Scientist: The target is a PTS EIIA type-2 domain-containing protein from Gammaproteobacteria, possibly one domain of a longer chain: MQQPLDNLLTPERTACQAPGVSKKRLFETIARIISEDQLSLSYDEIFAQFIAREKLGSTGLGAGIAIPHSRIDNCTQPLGTLITLAEPIDYDAPDGRQVDLVFALLVPSEAHQQHLDTLAHIARKFSDAEFCQRLRQAHNTAALYDLATG
The starting binder is a 69-residue minibinder: MKEKYIVSFIIDKDLTVYLADTKEELKKKVEKFLKKNYGDYEVSYDNIKIGNVISYKAFFSKKGDKNER

Modelled complex:
Amino acid sequence: MQQPLDNLLTPERTACQAPGVSKKRLFETIARIISEDQLSLSYDEIFAQFIAREKLGSTGLGAGIAIPHSRIDNCTQPLGTLITLAEPIDYDAPDGRQVDLVFALLVPSEAHQQHLDTLAHIARKFSDAEFCQRLRQAHNTAALYDLATG
Amino acid sequence: MKEKYIVSFIIDKDLTVYLADTKEELKKKVEKFLKKNYGDYEVSYDNIKIGNVISYKAFFSKKGDKNER
């Protein structure tokens, strides 16, 4: 059970070298990507849920990585979104480092334990510095997607 | 091949995960989160090692009263 990134991602929810501006703009970008891919999910609600979760404490993992995550109604399966940023952003991460590698996770509101296991798996995957470095070096979305799922 | 420590937990339906280089650093992150949002809880951890990653699940009970389990 160590390979579910391909079950979480699609090429449409993968963005390489997206503009790095701010945490708020990052959440707007994530909400746009998800809502354009999943027409049953509202942009405004996705954005609001990521903001609300972040208020409990930063979702930065450290080492330039963030895993923004939240739960949302009307979501039927976990949805991952992978973004590398062209410029690192301030994220209030626990180690004080700026973030340039982002894996957002949006989950159904009702299935708590299995989503925790999914989140933990993502964090384990991104604890591998060589994996993260390969992702950061990707030149385009197709390469980034293939490296993440490969 | 440096060891890493992960903790994950659910409280009030919200998911949280932290990563750290030491157990002590990890526990500090959990304690900071609890103090900010929930106050005093006793924390217990289950662990499972996977490769060079030591993973914990954290569980909470209110301090100074009773066992919930």
């Amino acid at each position: 059970m160590q390979q579910p990134l391909d079950n979480l991602l699609t090429p449409e929810r993968t963005a390489c070298q997206a503009p790095g501006v701010s945490k708020k703009r990052l959440f707007e970008t994530i909400a746009r990507i998800i809502s354009e891919d999943q027409l049953s999910l509202s942009y405004d609600e996705i954005f609001a849920q990521f903001i609300a979760r972040e208020k409990l404490g930063s979702t930065g993992l450290g080492a330039g990585i963030a895993i923004p995550h939240s739960r949302i109604d009307n979501c039927t399966q976990p949805l991952g979104t992978l973004i590398t940023l062209a410029e690192p952003i301030d994220y209030d991460a626990p180690d004080g480092r700026q973030v340039d590698l982002v894996f957002a996770l949006l989950v159904p509101s009702e299935a708590h334990q299995q989503h925790l296991d999914t989140l933990a798996h993502i964090a384990r995957k991104f604890s591998d510095a060589e994996f993260c470095q390969r992702l950061r070096q990707a030149h385009n979305t197709a390469a980034l997607y293939d490296l993440a799922t490969g | 091949m440096k060891e890493k420590y992960i903790v994950s937990f659910i409280i009030d339906k919200d998911l949280t995960v932290y990563l750290a280089d030491t157990k002590e650093e990890l526990k500090k992150k959990v304690e900071k989160f609890l103090k900010k949002n929930y106050g005093d809880y006793e924390v217990s951890y289950d662990n499972i090692k996977i490769g060079n990653v030591i993973s914990y699940k954290a569980f909470f009970s209110k301090k100074g009263d009773k066992n919930e389990r």
Where on the target does the binder sit, and how does it hold on?

Colleague: It sits on a patch built mostly from target helices. Leu56, Leu116, Leu119, Ala120 and Ala123 give the patch its greasy character, while Arg53, Arg71, His112 and Arg124 add polar and charged groups. The binder covers it with strands 1, 2 and 4 and helix 1. In strand 2, the binder's Leu15 lies against target Leu116 and Leu119, and its backbone hydrogen-bonds to target Arg53 and His69. In helix 1, the binder's Phe33, Lys36 and Asn37 gather around target Leu56. Bear in mind that the structures and the verdicts alike are computed, not measured in an assay, so whether any of these designs really binds is unknown.

Scientist: Take the first candidate. What would you expect if p.Ser55Tyr, in strand 4, were applied to the binder and then tested against the target?

Colleague: Expect stronger binding, according to the prediction; the mutation joins the best design so far. The binder's Ser55 starts with a hydrogen bond to target Arg124. Tyr55 gives that up and lies against target Ala120 instead. Nearby, the binder's Ile6 also reaches Ala120, and its Ser8 hydrogen-bonds to the backbone of target Leu116. The costs are Asp14's salt bridge with target Arg71 and Val17's contact with target Ala123. A likely reason for the gain is that a large aromatic ring covers more greasy surface than a small serine can.

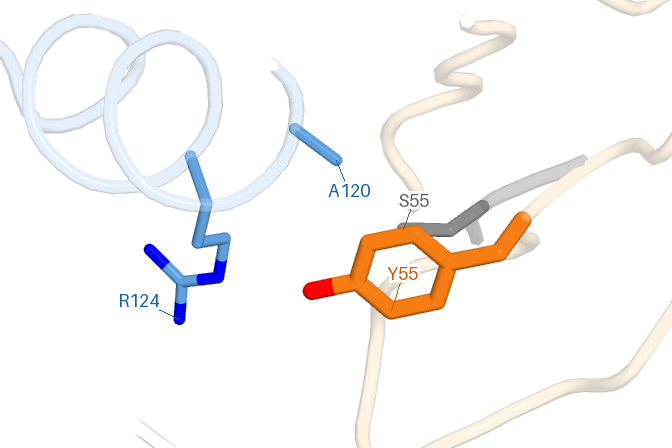
Close-up of p.Ser55Tyr near target Ala120 and Arg124, with the old side chain in gray, the new one in orange and the target's residues in blue. The close-ups each come from a single predicted structure, whose polar contacts are dashed; the text counts only contacts that most of the models share.

Scientist: Identify the impact of p.Leu19Met, in strand 2, on the binding strength of this binder.

Colleague: Predicted binding strength decreases, so leucine stays. Both the old Leu19 and the new Met19 touch target Leu61 and Ser127, so the position itself looks unchanged. Elsewhere, the binder's Tyr55 gains target Arg124 while its Leu15 loses target Leu116. That lost greasy contact may contribute, but the contacts explain this result only weakly.

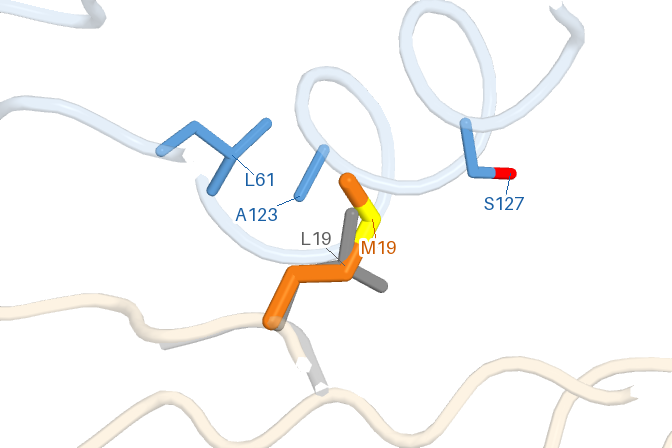
Close-up of p.Leu19Met with target Leu61, Ala123 and Ser127.

Scientist: The next candidate carries two mutations, p.Ser8Met in strand 1 and p.Lys29Ile in helix 1. Does the pair leave binding unchanged?

Colleague: No, binding is predicted to go down, and by a large margin; neither mutation is kept. The binder's Ser8 touches target Leu116 and hydrogen-bonds to its backbone. Met8 loses that bond but adds target Ala120. The binder's Lys29 rests against target Pro94, and Ile29 has no lasting contact with the target. The binder's Asp14 also comes away from target Leu56. Losing the lysine's reach may matter, but the two mutations arrive together, so neither can be blamed alone.

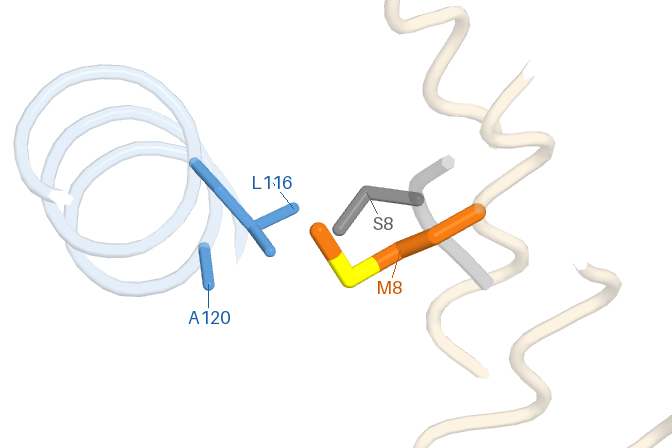
Close-up of p.Ser8Met with target Leu116 and Ala120, the old binder laid onto the new pose.

Scientist: Stay at that strand 1 position. What would you expect if p.Ser8Ala were applied instead?

Colleague: Expect stronger binding, as modelled; alanine enters the best design so far. The binder's Ser8 gives up its hydrogen bond to the backbone of target Leu116, and Ala8 keeps only the contact with the Leu116 side chain. So a bond disappears and the prediction still improves. One inference is that a small, nonpolar side chain suits this greasy spot better than a hydroxyl group does.

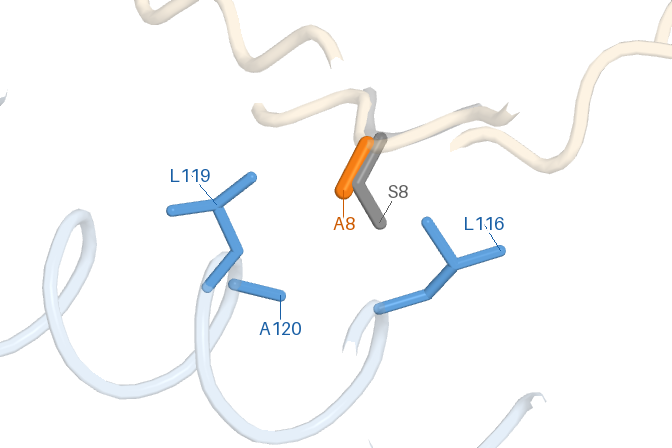
Close-up of p.Ser8Ala with target Leu116, Leu119 and Ala120.

Scientist: Identify the impact of p.Leu15Val, in the middle of strand 2, on binding strength.

Colleague: Predicted binding strength decreases, and the drop is large, so Leu15 stays. The backbone hydrogen bonds from this position to target Arg53 and His69 survive the change, as expected when only the side chain differs. Leu15 touches target His115 and Leu119, whereas Val15 reaches only Leu119. The shorter side chain probably fills the space less well.

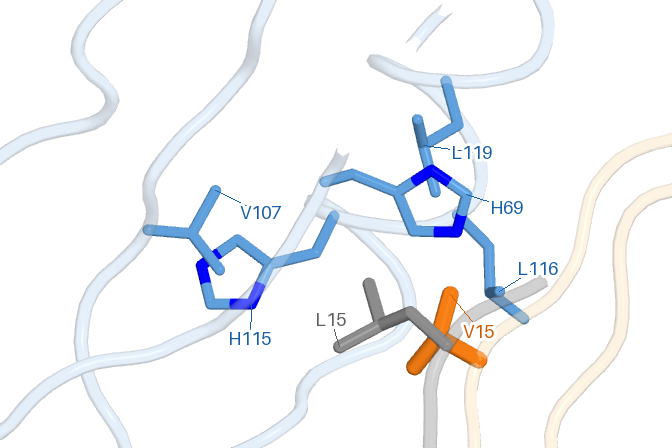
Close-up of p.Leu15Val with target His69, Val107, His115, Leu116 and Leu119.

Scientist: Does p.Asn52Val, in the loop before strand 4, leave binding unchanged?

Colleague: No, binding is predicted to go down sharply, and the mutation is dropped. The binder's Asn52 has only a marginal contact with target Arg124, and Val52 has none that lasts. More is lost at a distance: the binder's Ala8 leaves target Leu116, and its Lys36 leaves target Leu56. The local change looks too small to account for the result. Swapping a polar loop residue for a greasy one may disturb the binder itself, but the contacts can't confirm that.

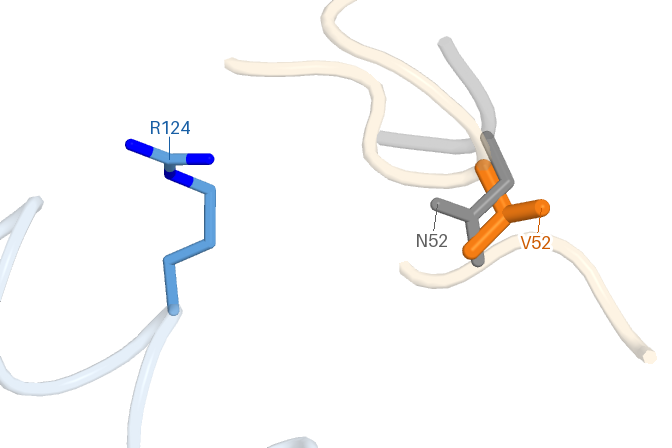
Close-up of p.Asn52Val with target Arg124.

Scientist: What would you expect from p.Val53Gln, one residue along in strand 4?

Colleague: Expect much weaker binding, by the prediction; valine remains. The binder's Val53 lies against target Arg124. With Gln53, the model does not settle on a way of docking the binder, so there are no new contacts to read. A plausible reason is that a polar glutamine gives up a nonpolar surface this strand needs.

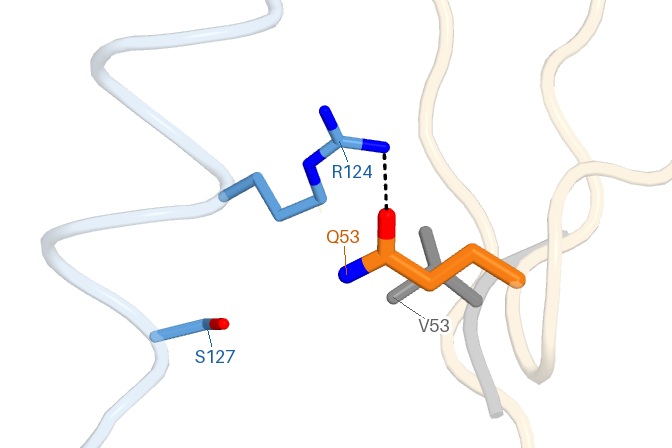
Close-up of p.Val53Gln with target Arg124 and Ser127.

Scientist: Back to strand 2, with a larger side chain this time. Identify the impact of p.Leu15Tyr.

Colleague: Predicted binding strength decreases, again by a lot, and Leu15 stays. The leucine's contacts with target His115 and Leu119 have no reliable replacement, because the model finds no dependable placement for the tyrosine version. Since the smaller valine also does badly here, the position appears to want leucine's size, with little room for a bulky ring.

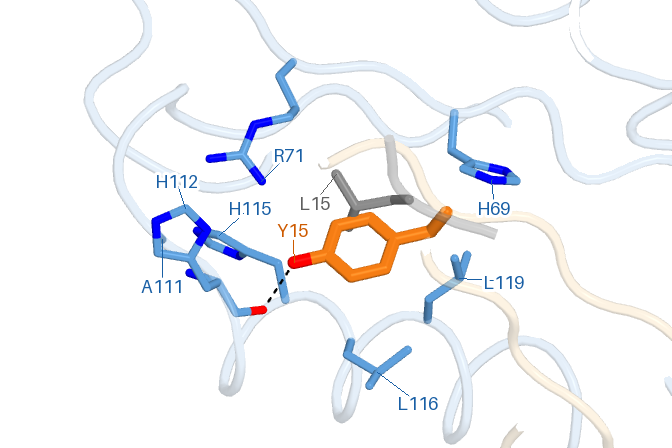
Close-up of p.Leu15Tyr with target His69, Arg71, Ala111, His112, His115, Leu116 and Leu119.

Scientist: Does p.Lys57Leu, near the end of strand 4, leave binding unchanged?

Colleague: No, binding is predicted to go down, far down, and Lys57 is kept. In the starting design this lysine forms a salt bridge with target Asp117, but in the best design so far it has no lasting contact with the target. The leucine version yields no pose to trust. Losing a positive charge near an acidic residue may hurt, though the current contacts don't show it.

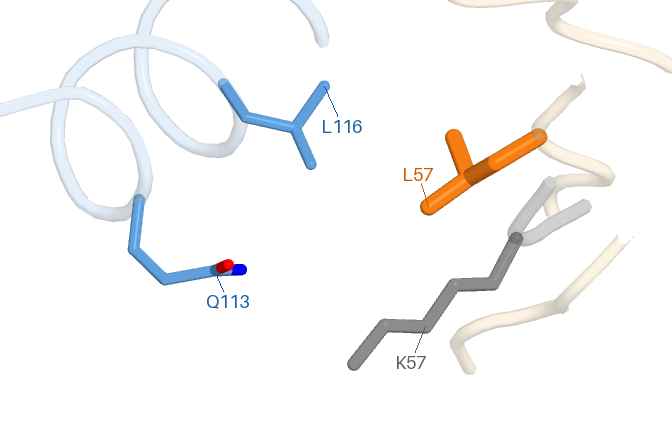
Close-up of p.Lys57Leu with target Gln113 and Leu116.

Scientist: What would you expect from p.Phe33Leu, in helix 1?

Colleague: Expect much weaker binding, on the model's account, so phenylalanine stays. The binder's Phe33 lies against target Leu56. Leucine is also greasy, yet with it the model can't place the binder with any certainty. The smaller, non-aromatic side chain probably covers Leu56 less fully.

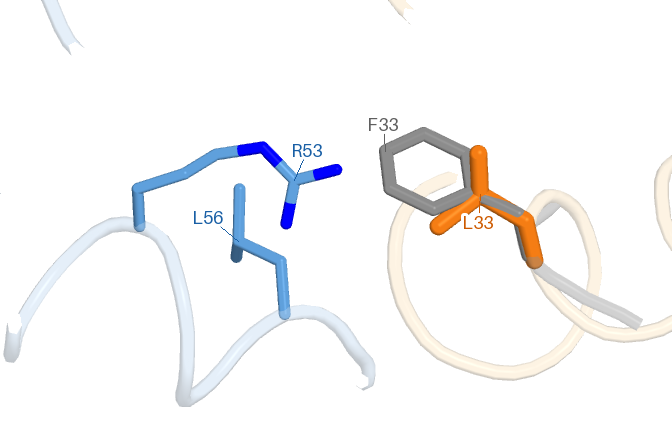
Close-up of p.Phe33Leu with target Arg53 and Leu56, the variant laid onto the earlier design's pose.

Scientist: Identify the impact of p.Lys13Phe, in the loop between strands 1 and 2.

Colleague: Predicted binding strength decreases, with another large drop, and Lys13 stays. The lysine rests against target Arg71, and its backbone hydrogen-bonds to that same arginine. With Phe13 the model gives no firm docking, so the fate of those contacts is unclear. A bulky, greasy ring may simply be a poor match for such a polar neighborhood.

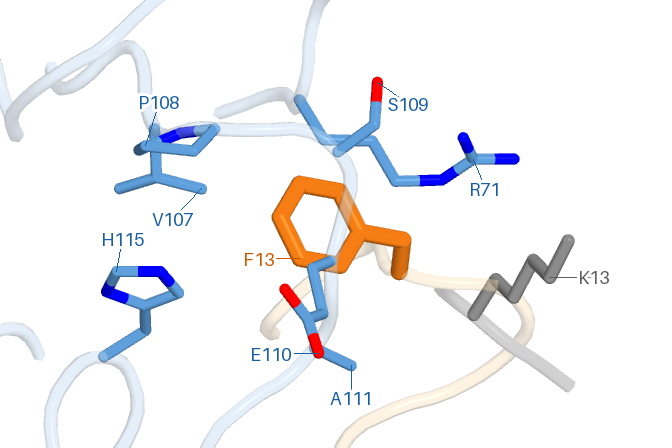
Close-up of p.Lys13Phe with target Arg71, Val107, Pro108, Ser109, Glu110, Ala111 and His115, the variant laid onto the earlier design's pose.

Scientist: Target Arg71 is positive, so an acid there is worth a look. Does p.Lys13Asp leave binding unchanged?

Colleague: No, binding is predicted to go down, and steeply; the lysine is retained. On paper the contacts look fine. Asp13 keeps both the backbone hydrogen bond and the contact with target Arg71, and the neighboring Asp14 of the binder gains a salt bridge with that arginine. The only listed loss is the binder's Leu15 leaving target Leu119. That may play a part, but the contacts don't really explain so large a fall.

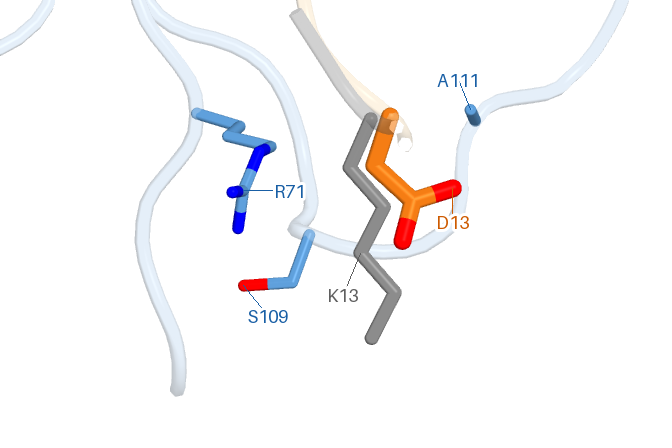
Close-up of p.Lys13Asp with target Arg71, Ser109 and Ala111.

Scientist: Position 8 holds alanine now. What would you expect from p.Ala8Glu?

Colleague: Expect much weaker binding, as computed; alanine stays. The binder's Ala8 sits against target Leu116, and with Glu8 the model loses any clear idea of how the two proteins meet. The likely problem is a charged side chain facing a greasy surface.

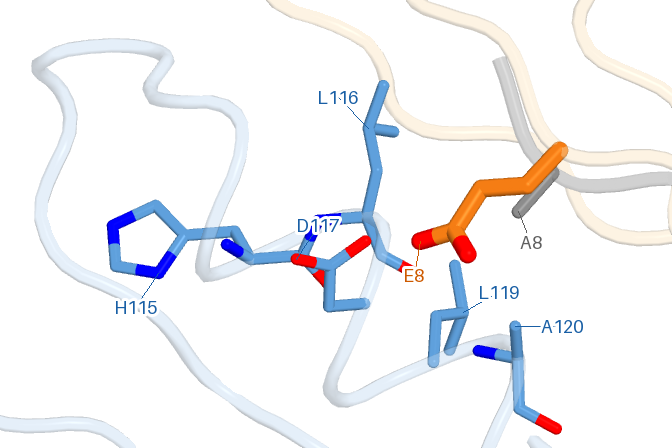
Close-up of p.Ala8Glu with target His115, Leu116, Asp117, Leu119 and Ala120, the variant laid onto the earlier design's pose.

Scientist: Here is another pair: p.Ile10Glu in strand 1 and p.Thr16Ala in strand 2. Identify its impact on binding strength.

Colleague: Predicted binding strength increases, and both mutations enter the best design so far. The binder's Ile10 touches target Leu116. Glu10 keeps that contact and adds a salt bridge with target Arg71 and a hydrogen bond to target His112. Thr16 gives up its hydrogen bond to target Arg53, leaving Ala16 with only marginal contacts. The binder's Ala8 also picks up target Ala120. Opposite charges meeting at Arg71 could account for the gain, but the mutations are not tested separately, so the credit stays shared.

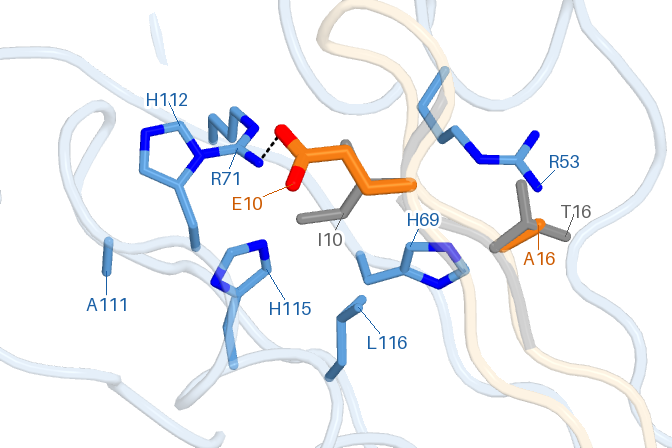
Close-up of p.Ile10Glu and p.Thr16Ala with target Arg53, His69, Arg71, Ala111, His112, His115 and Leu116.

Scientist: Does the pair p.Ala8Val in strand 1 and p.Leu19Gln in strand 2 leave binding unchanged?

Colleague: No, binding is predicted to go down by a wide margin, and neither mutation is kept. Val8 holds the alanine's contacts with target Leu116 and Ala120 and adds Leu119. Gln19 keeps target Leu61 but loses Ser127, and the binder's Ile6 leaves target Ala120. Putting a polar side chain at position 19 may be costly, but the pairing hides which mutation does the harm.

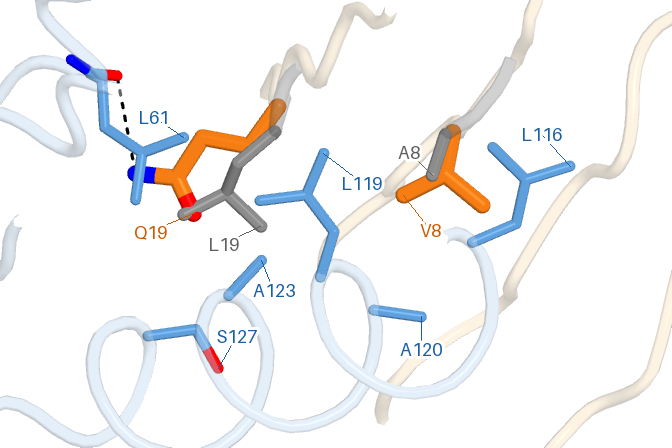
Close-up of p.Ala8Val and p.Leu19Gln with target Leu61, Leu116, Leu119, Ala120, Ala123 and Ser127.

Scientist: What would you expect from p.Lys4Asn in strand 1 together with p.Tyr18Ala in strand 2?

Colleague: Expect much weaker binding, the prediction says; both original residues stay. The binder's Lys4 only grazes target Ser127, and its Tyr18 only grazes target Arg53 and Leu61. Asn4 and Ala18 have no lasting contact at all. The binder's Phe33 gains target Arg53, while its Lys29 loses target Pro94. Both new side chains are smaller and reach less far, but such faint contacts hardly explain a large drop, and the two effects can't be separated.

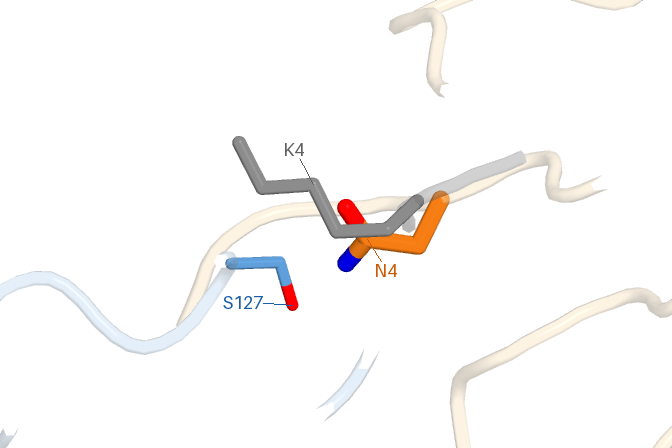
Close-up of p.Lys4Asn with target Ser127.

Scientist: Position 10 now carries a negative charge. Identify the impact of reversing it with p.Glu10Arg.

Colleague: Predicted binding strength is roughly unaffected, so the best design so far keeps Glu10. Arg10 loses the salt bridge with target Arg71 and the hydrogen bond to target His112. It still touches target Leu116, gains target Ala111, and the binder's Lys13 again rests against Arg71. Perhaps the long arginine makes up in contact what it loses in charge pairing.

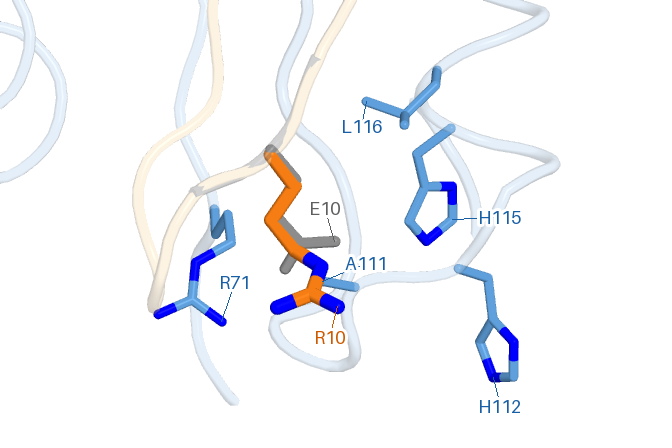
Close-up of p.Glu10Arg with target Arg71, Ala111, His112, His115 and Leu116.

Scientist: Which design comes out on top overall?

Colleague: The one carrying p.Ser55Tyr, p.Ser8Ala, p.Ile10Glu and p.Thr16Ala. It is predicted to bind far better than the starting design, and the model is confident about its interface. Its sequence is: MKEKYIVAFEIDKDLAVYLADTKEELKKKVEKFLKKNYGDYEVSYDNIKIGNVIYYKAFFSKKGDKNER

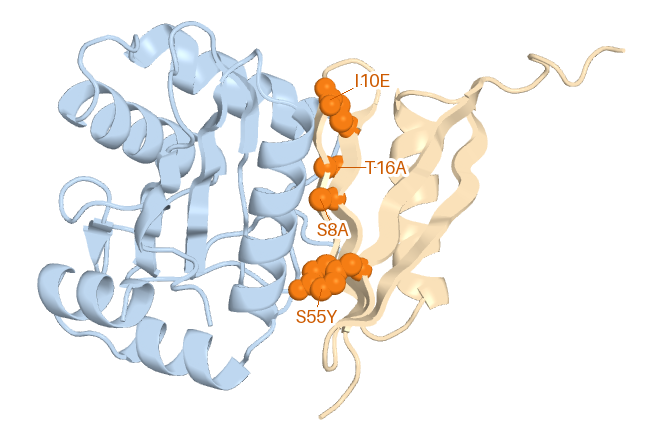
The whole final complex, with the target in pale blue, the binder in pale orange and the side chains that differ from the start as orange spheres.

Scientist: So what does this target want from a binder?

Colleague: The predictions favor a close-fitting, greasy center with polar groups around it. At position 15, keep leucine: valine and tyrosine both fare far worse, and its backbone also bonds to target Arg53 and His69. At position 8, keep the side chain small and uncharged. Alanine beats serine and glutamate fails badly, while methionine and valine fail only in pairs, so the case against them is weaker. Phe33 over target Leu56 and Val53 beside target Arg124 are both worth keeping, and tyrosine at 55 beats serine by covering target Ala120. Leucine also looks best at 19, though glutamine is tried there only in a pair.

Around the edge, keep Lys13 and Lys57, since every replacement tried at either is predicted to be much worse. Position 10 accepts glutamate or arginine about equally, so a salt bridge with target Arg71 seems helpful at most, not essential. Avoid a charge against target Leu116 from position 8, and be wary of changing Asn52, whose few contacts understate its predicted importance. Above all, don't judge a mutation by its contacts alone: Ala8 loses a hydrogen bond and improves the prediction, while Asp13 keeps its contacts and spoils it.